# Designing an antibody against a PE domain-containing protein

The target is a PE domain-containing protein from Actinomycetes: MCDLAMDSAELLRFAEETDAIASDVAAIKVPDLASLVEQAAPGAGLSGSAATANQAIIELRDELSKGLETYSDNIRTCEANFSVTEEQVASTFNQMQPR

The starting antibody Fv, numbered sequentially along each chain, is: VH: QVQLQQSGAELVKPGASVKLSCKASGYSFASHLMYWVKQRPGQGLEWIGEIDTNEDDTNFNEKFKSKATLTVDKSSSTAYMQLSSLTSEDSAVYYCTRGPRPIYWGQGTLVTVSA VL: DIQMTQSPASLSVSVGETVTITCRASENINGELAWYQQKQGKSPQLLVYAVKSLADGVPSRFSGSGSGTQYSLKINSLQSEDFGSYYCQHSSWDTITFGGGTKLEIK

Co-folded model of the target and the binder:
């Protein structure tokens, strides 16, 4: 990412969009499937499977949000490294000016 | 790197108010909730409430609804909590933490209410 | 409001022992449960999310388990850096609830 043609503003915008998606994913509310299944089919013995599905969905939601945050952090790290490199180049150029 | 930098310790008198700050960096401030948490000495963690940093909507633990006021300044990426009508029961460390998944926490602000 | 009851409140143990901390919810919380570690004078740190998923950098001697209203954090082969306080945490639609905490002390 740090050697891509994207500029600093584009990288930061992409990181912001990725952050927003990560937050939206983490905020997804998973309904109580065990209770819903018991209401819909009383005594069918499906509550245990529904509870297992609930936990798996919550885990997937949180893993996906974490992955998106990591990707956004990587974009911001790439932007920070690019900005330091630009500053170093500009500083060297200014020092080369005749006096 | 995500960082939450909280304001310094406060020594205040009973009946006064105090305003605590939490400055965020390293992420999109407007896309995450900000939570506030109280911890009295030797005691556990209590959730005070949350603020949606984009829409300014708040939601409180009922215990703190009349005690705490939450605000944000989007231009400085800073969240604020004002505590009013302070008593000795308000002496605690107060944390900010980013929601909805509280991975990142501020360092805490000690508030001491003393006559 | 959902109440989270943690036990024990404190525990005195030696390095190398195995510890189990429990958290009971007043109603089914469907796996919306995390564990935090807090060392003296420090901010809480996420240890486990979604019941059993370890946060980044958390050693495999930590494990979470449970379902419904009963959840546990287990520490195998306790290390000196594991001493501190532990909190379970539940997130509902509109509220955050912490357990009362478990203080883990060196024997």
């Amino acid at each position: 990412m740090c050697d891509l043609a994207m500029d600093s503003a584009e990288l930061l915008r992409f990181a912001e969009e990725t952050d927003a998606i990560a937050s939206d994913v983490a905020a997804i509310k998973v309904p109580d499937l065990a209770s819903l299944v018991e209401q819909a089919a009383p005594g069918a013995g499906l509550s245990g499977s529904a509870a297992t599905a609930n936990q798996a969905i919550i885990e997937l939601r949180d893993e996906l949000s974490k992955g998106l945050e990591t990707y956004s952090d990587n974009i911001r790290t790439c932007e920070a490294n690019f900005s330091v490199t630009e500053e170093q180049v500009a500083s060297t150029f200014n020092q080369m000016q005749p006096r | 790197q995500v960082q939450l930098q909280q304001s310094g310790a406060e020594l205040v008198k009973p009946g006064a108010s105090v305003k605590l700050s939490c400055k965020a960096s390293g992420y999109s401030f407007a896309s995450h909730l900000m939570y506030w948490v109280k911890q009295r000495p030797g005691q556990g963690l209590e959730w005070i409430g949350e603020i949606d940093t984009n829409e300014d909507d708040t939601n409180f633990n009922e215990k703190f609804k009349s005690k705490a006021t939450l605000t944000v300044d989007k231009s400085s990426s800073t969240a604020y909590m004002q505590l009013s009508s302070l008593t000795s029961e308000d002496s605690a460390v107060y944390y900010c933490t980013r929601g909805p998944r509280p991975i990142y926490w501020g360092q805490g602000t000690l508030v001491t209410v003393s006559a | 409001d959902i109440q989270m009851t943690q036990s024990p409140a404190s525990l005195s143990v030696s390095v190398g022992e195995t510890v189990t901390i429990t958290c009971r919810a007043s109603e089914n919380i469907n796996g919306e449960l995390a564990w935090y570690q807090q060392k003296q004078g420090k901010s809480p740190q996420l240890l486990v999310y979604a019941v059993k998923s370890l946060a980044d950098g958390v050693p495999s001697r930590f494990s979470g388990s449970g379902s419904g209203t009963q959840y546990s954090l287990k520490i195998n082969s306790l290390q000196s850096e594991d001493f501190g306080s532990y909190y379970c945490q539940h997130s509902s639609w509109d509220t955050i609830t912490f357990g009362g905490g478990t203080k883990l002390e060196i024997k």

Every structure and outcome here is a computed prediction, unconfirmed by experiment.

1. What happens when heavy-chain Ser28Gly and Arg101Phe join light-chain Gly31Arg? The modelled interface improves, and this variant becomes the baseline. In CDR-L1, where glycine only grazed target Ile58, Arg31 lies along target Ala51, Asn54, Gln55 and Ile58 and hydrogen-bonds to Gln55. In CDR-H3, Phe101 trades target Ala26 for Asp62 and stays against Lys66, perhaps a better neighbour for a ring than for another positive charge. Gly28 in CDR-H1 gives up packing but keeps its backbone hydrogen bond to target Asp19. No swap can be credited alone.

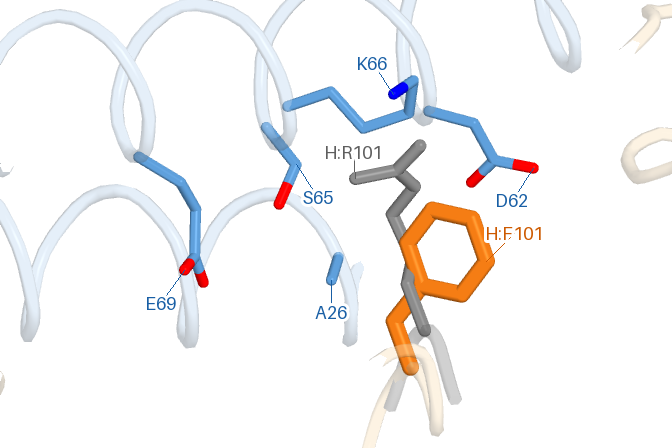
Heavy-chain Arg101Phe near target Asp62 and Lys66, with the old side chain gray, the new one orange and target residues blue. In every panel, a dashed line is a polar contact in that particular model; the discussion ignores those that don't recur across predictions.

2. What does light-chain Asn28Gln do in CDR-L1? Predicted binding is much weaker. Asn28 hydrogen-bonds to target Asp32, whereas glutamine finds no lasting contact. Both carry an amide, so the extra methylene probably puts that group out of position.

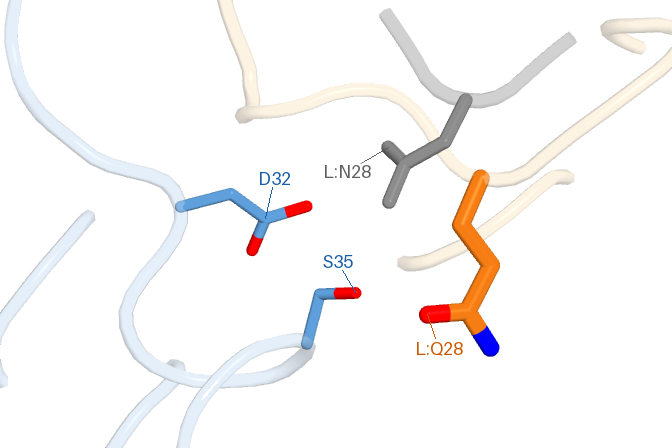
Light-chain Asn28Gln with target Asp32 and Ser35.

3. How do light-chain Asn28Thr, Glu32Thr and Asp56Met fare together? The modelled interface deteriorates sharply, and the antibody cannot be placed reliably. In the baseline, Asn28 bonds to target Asp32, while Glu32 and Asp56 form salt bridges with target Arg61 and Lys66. Neutral replacements cannot pair those charges, though changing Asn28 might account for the decline by itself.

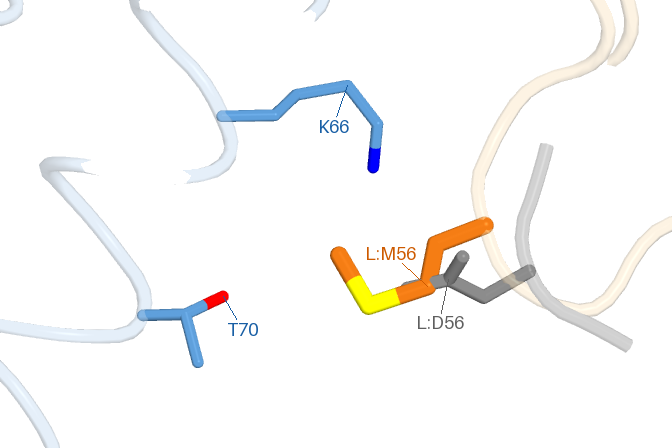
Light-chain Asp56Met, laid onto the baseline pose, with target Lys66 and Thr70.

4. What about heavy-chain Gly26Ser in CDR-H1? Predicted binding is about the same, and the baseline stays. Glycine only brushed target Arg76, and serine has no steady partner. Heavy-chain Tyr27 and Ala30 pick up contacts with Arg76, while heavy-chain Arg98 loses its salt bridge to target Glu69, so gains and losses may cancel.

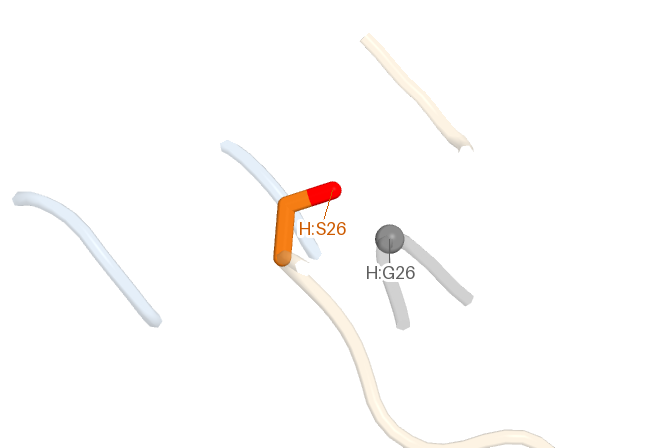
Heavy-chain Gly26Ser, with the old binder laid onto the new pose and no target residue close enough to draw.

5. What follows from heavy-chain His32Pro with light-chain Lys52Ser and Trp93Leu? The modelled interface deteriorates. His32 in CDR-H1 rests against target Asp19 and Ser23 and hydrogen-bonds to Glu69; proline, which has no hydrogen-bond donor, keeps only Ser23. In CDR-L2, Ser52 hydrogen-bonds to target Gln55 and Glu59 but forfeits lysine's salt bridge to Glu59. Leu93 in CDR-L3 meets target Ala27, where tryptophan skimmed Lys29. Either lost interaction with a glutamate could contribute.

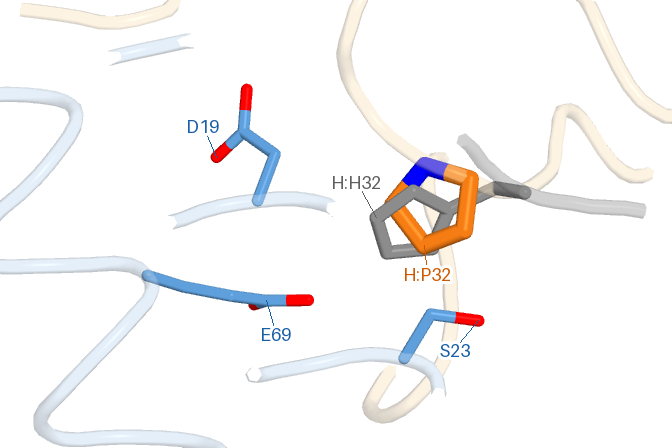
Heavy-chain His32Pro with target Asp19, Ser23 and Glu69.

6. How does CDR-L1 respond to light-chain Asn28His, Asn30Ile and Glu32Ser? Predicted binding is far weaker, with no dependable placement. Baseline Asn30 hydrogen-bonds to target Asn54 and the backbone of Val30 and Pro31, which isoleucine's hydrocarbon side chain cannot do. The partners of target Asp32 and Arg61 change too, so the cause cannot be narrowed to one swap.

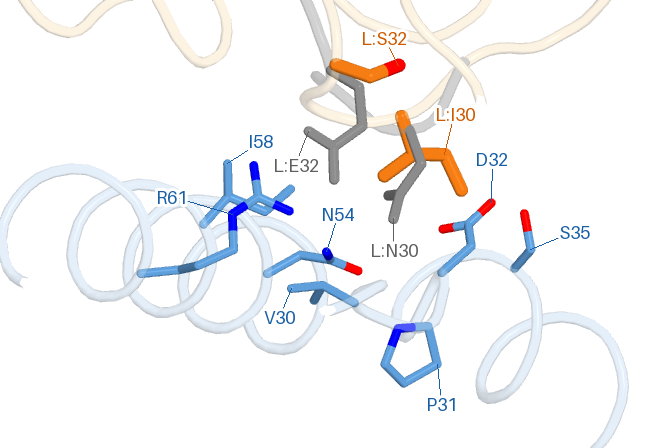
Light-chain Asn30Ile and Glu32Ser, laid onto the baseline pose, near target Val30, Pro31, Asp32 and Arg61.

7. Where do heavy-chain His32Asn and Tyr104His, plus light-chain Arg31Asn, leave the design? The modelled interface is essentially unchanged, so the baseline stands. Asn31 loses arginine's broad packing but preserves the hydrogen bond to target Gln55. Asn32 only skims target Asp19 and Glu69, and His104, like the tyrosine before it, remains marginal near target Asp73. New packing elsewhere, including light-chain Ala50 against target Asp62, may compensate.

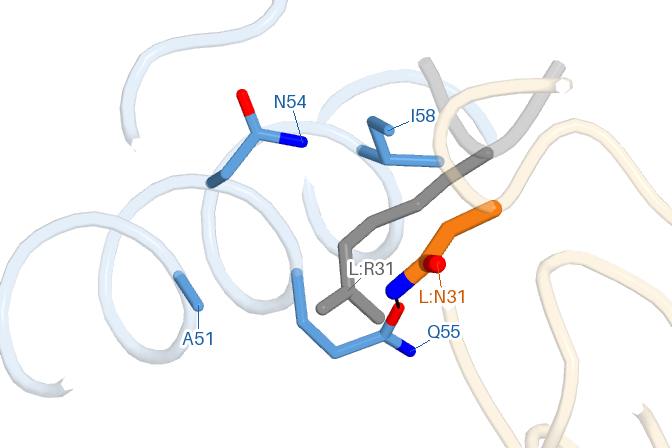
Light-chain Arg31Asn with target Ala51, Asn54, Gln55 and Ile58.

8. And heavy-chain Tyr27Trp with light-chain Arg31Val and Ala50Thr? Here predicted binding is weaker. Val31 still touches target Gln55 and Ile58 but has no side-chain donor. Thr50 in CDR-L2 gains a hydrogen bond to target Asp62 while losing alanine's backbone bond to Gln55 and its contact with Ile58. Trp27 stays peripheral, as tyrosine was, and light-chain Asn30 loses part of its grip. Set beside variant 7, this suggests that hydrogen bonding to Gln55 matters, without isolating it.

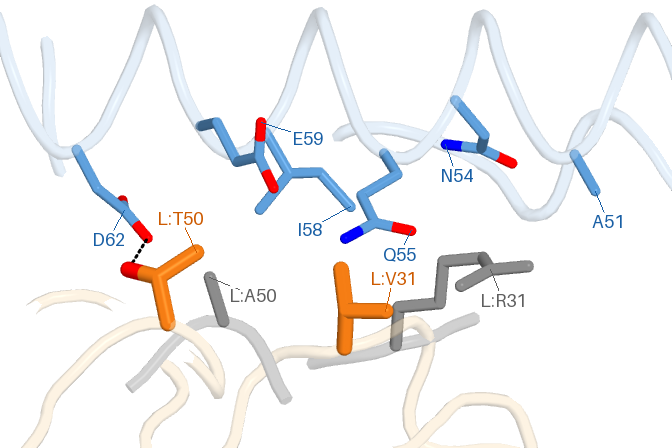
Light-chain Arg31Val and Ala50Thr near target Gln55, Ile58, Glu59 and Asp62.

9. What comes of light-chain Glu32Val, Ser53Asn and Ser92Leu? The modelled interface deteriorates severely, leaving the binding position uncertain. The serines had only glancing contacts, Ser53 with target Glu59 and Ser92 with target Lys29. Valine's inability to form a salt bridge with target Arg61 is the most visible explanation, although the other swaps may share the responsibility.

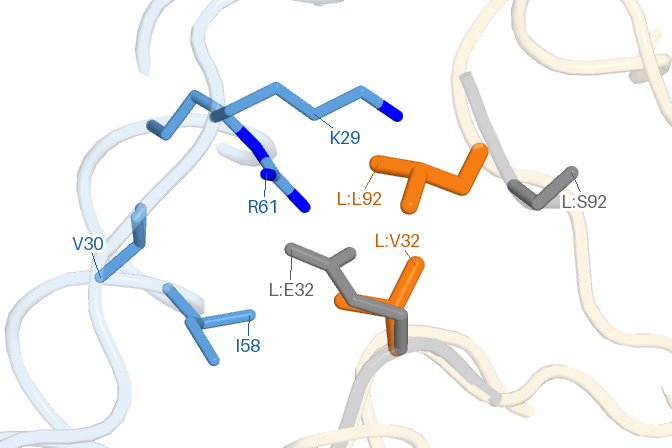
Light-chain Glu32Val and Ser92Leu, laid onto the baseline pose, with target Lys29, Val30, Ile58 and Arg61.

10. What if heavy-chain Ser31Thr and Arg98His accompany light-chain Ser92Asp? Predicted binding becomes much weaker, and no trustworthy arrangement emerges. Baseline Ser31 sits against target Asp19 and Ala20, with a backbone bond to Ser23, and Ser92 lightly touches target Lys29. Histidine, shorter and mostly neutral, is unlikely to keep Arg98's salt bridge to target Glu69. Yet variant 4 lost that bridge without a net cost, so its loss is an incomplete explanation.

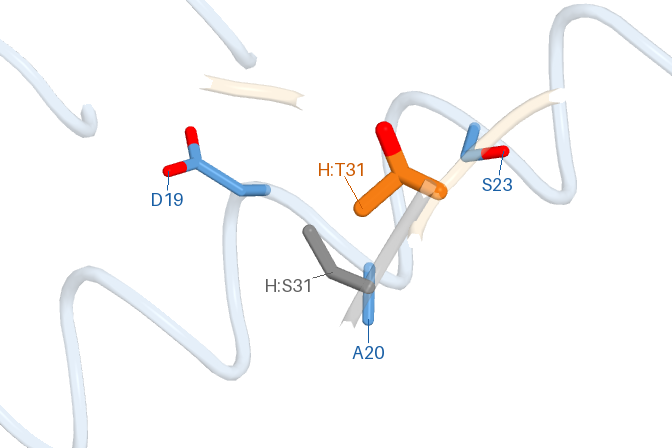
Heavy-chain Ser31Thr with target Asp19, Ala20 and Ser23.

11. How does the framework swap light-chain Tyr49Phe turn out? The modelled interface deteriorates greatly, and the antibody's placement becomes unreliable. Tyr49 lies across target Asp62, Glu63 and Lys66, and phenylalanine removes only its hydroxyl. That group may suit the charged surroundings, but its hydrogen bond to Glu63 in the starting design is absent from the baseline, so the contacts do not explain so large an effect.

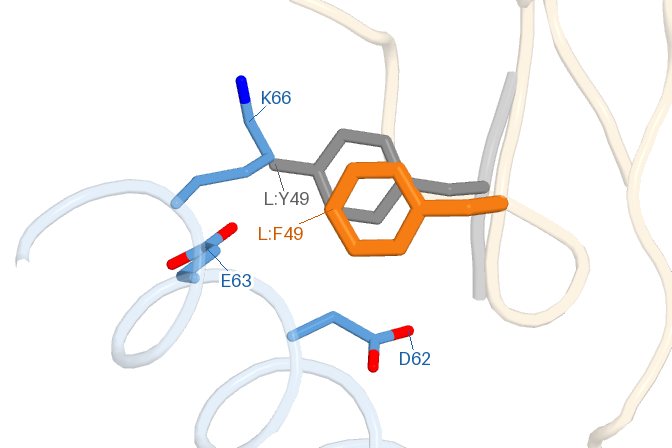
Light-chain Tyr49Phe, laid onto the baseline pose, with target Asp62, Glu63 and Lys66.

12. What is the effect of heavy-chain His32Ser with light-chain Asn28Tyr and Ser92Gly? Predicted binding is far weaker, without a credible bound position. Serine may be too short to reach target Glu69 as His32 does, and Ser92 had little contact to lose. Bulky tyrosine replaces the amide that bonds to target Asp32; given variant 2, that is a plausible cause, though not a separable one.

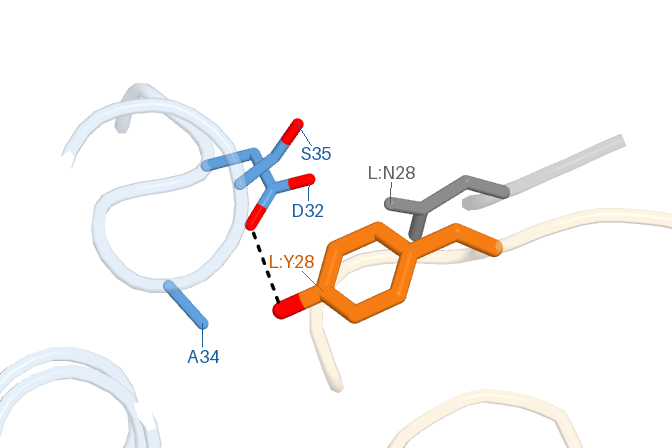
Light-chain Asn28Tyr with target Asp32, Ala34 and Ser35.

13. What does heavy-chain Ser31Met do in CDR-H1? Predicted binding is stronger, and this variant becomes the baseline. Methionine keeps serine's contacts with target Asp19 and Ala20 and extends to Glu16, while the backbone bond to Ser23 disappears. A long, flexible side chain probably covers more of this helix, lying against alanine and the carbon portions of the acidic residues.

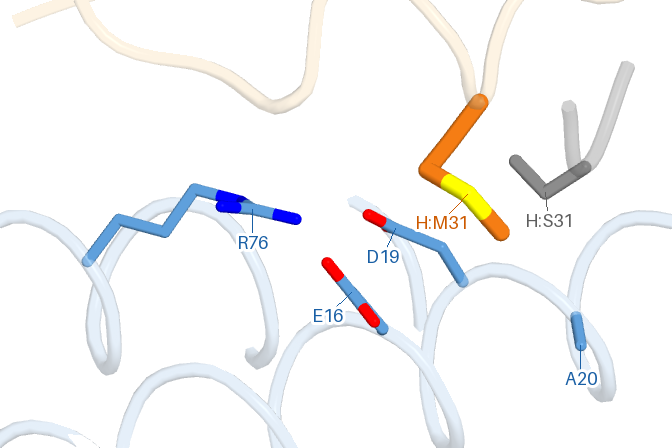
Heavy-chain Ser31Met with target Glu16, Asp19, Ala20 and Arg76.

14. How do heavy-chain His32Pro and Phe101Tyr combine with light-chain Lys52Ser? The modelled interface deteriorates. Tyr101 keeps phenylalanine's contacts with target Asp62, Ser65 and Lys66, adding Ala26 and a hydrogen bond to Asp62. Ser52 hydrogen-bonds to target Gln55, which lysine leaned against. However, Pro32 trades target Glu69 for Asp19, and neighbouring Met31 loses target Asp19 and Ala20. Proline may distort CDR-H1, but both variants containing it also carry Lys52Ser.

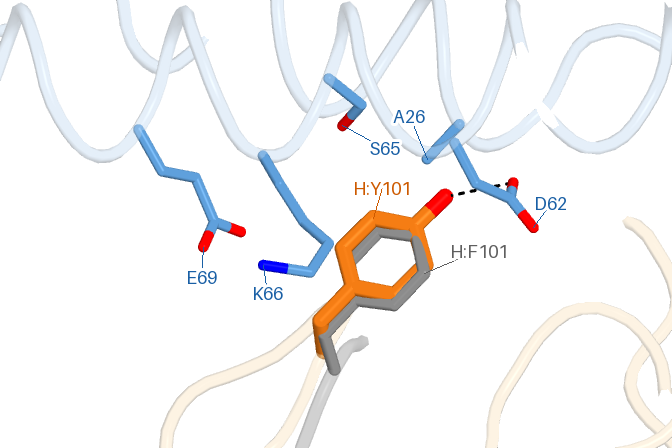
Heavy-chain Phe101Tyr near target Ala26, Asp62, Ser65 and Lys66.

15. What about light-chain Val51Ile in CDR-L2? The swap makes predicted binding much weaker. Both side chains only graze target Gln55, and light-chain Lys52 even gains a salt bridge to target Glu59. The contacts do not account for this result.

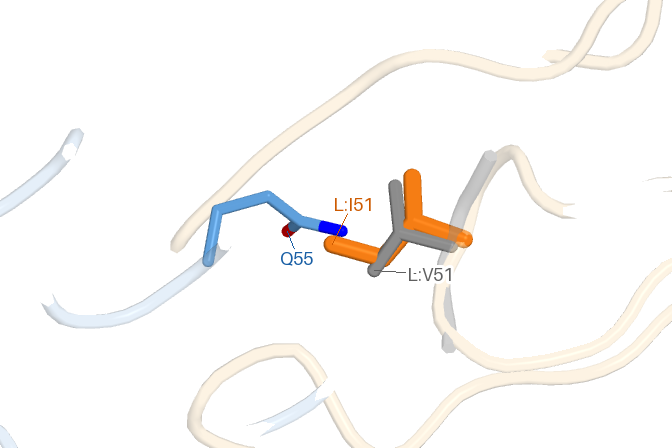
Light-chain Val51Ile with target Gln55.

16. How is light-chain Ser53Tyr received in the same loop? The modelled interface deteriorates steeply, with no reliable placement. Serine sits at the edge of contact with target Glu59 and Glu63. A large ring may crowd that helix, although there is no dependable structure to confirm a clash.

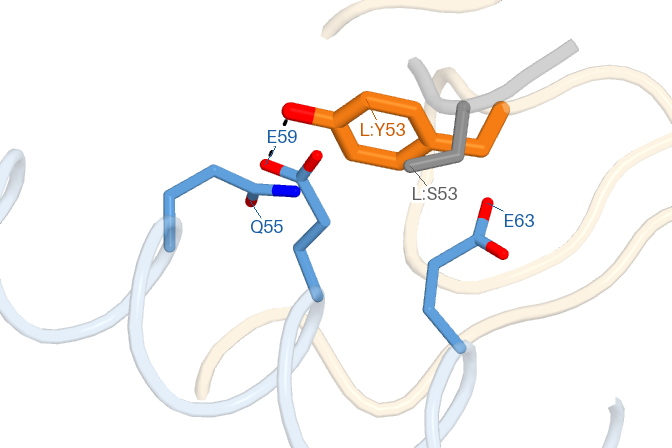
Light-chain Ser53Tyr with target Gln55, Glu59 and Glu63.

17. What does light-chain Asn30Tyr do in CDR-L1? Predicted binding is far weaker, and the antibody's position is unresolved. Asn30 nestles against target Asp32 and hydrogen-bonds to the backbone of Val30 and Pro31. Tyrosine probably cannot reproduce that compact polar fit, a reading consistent with the isoleucine in variant 6.

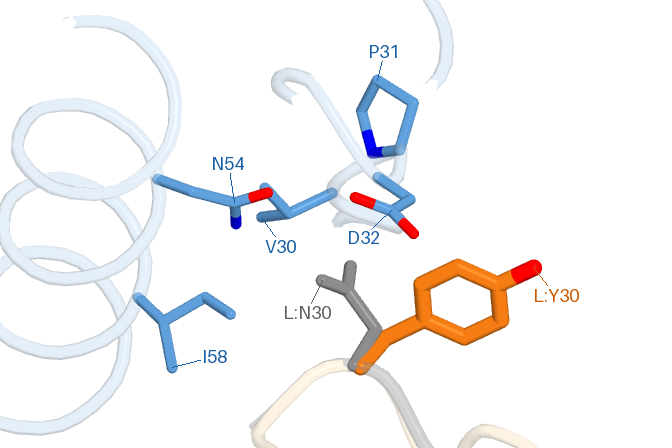
Light-chain Asn30Tyr, laid onto the baseline pose, near target Val30, Pro31 and Asp32.

The best design is variant 13, carrying heavy-chain Ser28Gly, Ser31Met and Arg101Phe and light-chain Gly31Arg. Its predicted binding is stronger than the starting design's, and its interface is modelled with moderate confidence.

Its sequence is: VH: QVQLQQSGAELVKPGASVKLSCKASGYGFAMHLMYWVKQRPGQGLEWIGEIDTNEDDTNFNEKFKSKATLTVDKSSSTAYMQLSSLTSEDSAVYYCTRGPFPIYWGQGTLVTVSA VL: DIQMTQSPASLSVSVGETVTITCRASENINRELAWYQQKQGKSPQLLVYAVKSLADGVPSRFSGSGSGTQYSLKINSLQSEDFGSYYCQHSSWDTITFGGGTKLEIK

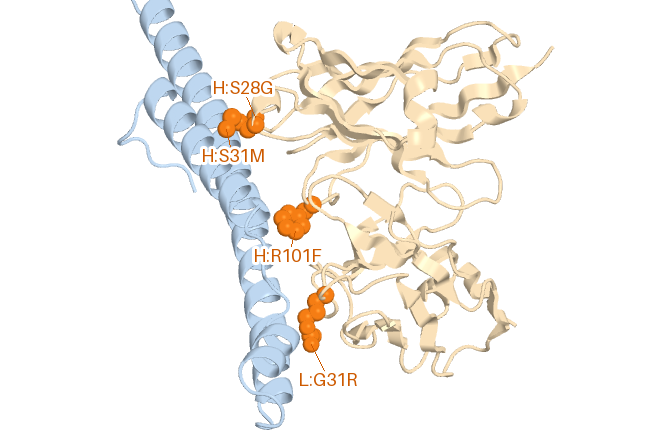
The final complex, with the target pale blue, the binder pale orange and side chains that differ from the start as orange spheres.

What, then, does this target want? The predictions favor compact amides at light-chain 28 and 30, facing the target loop from Val30 to Asp32, and tyrosine at light-chain 49, across target Asp62, Glu63 and Lys66. They also favor long, flexible methionine at heavy-chain 31, against target Glu16, Asp19 and Ala20. Each of these preferences has a single swap behind it.

Combined swaps give more tentative support to a hydrogen-bond donor at light-chain 31 for target Gln55, an acid at light-chain 32 for target Arg61, and phenylalanine at heavy-chain 101 beside target Lys66. They likewise favor keeping heavy-chain Arg98, which pairs with target Glu69 and Asp73.

The predictions argue against enlarging light-chain Asn28, Asn30, Val51 or Ser53, removing the light-chain Tyr49 hydroxyl, or combining heavy-chain His32Pro with light-chain Lys52Ser. On this largely polar surface, even a conservative swap can make predicted binding much weaker.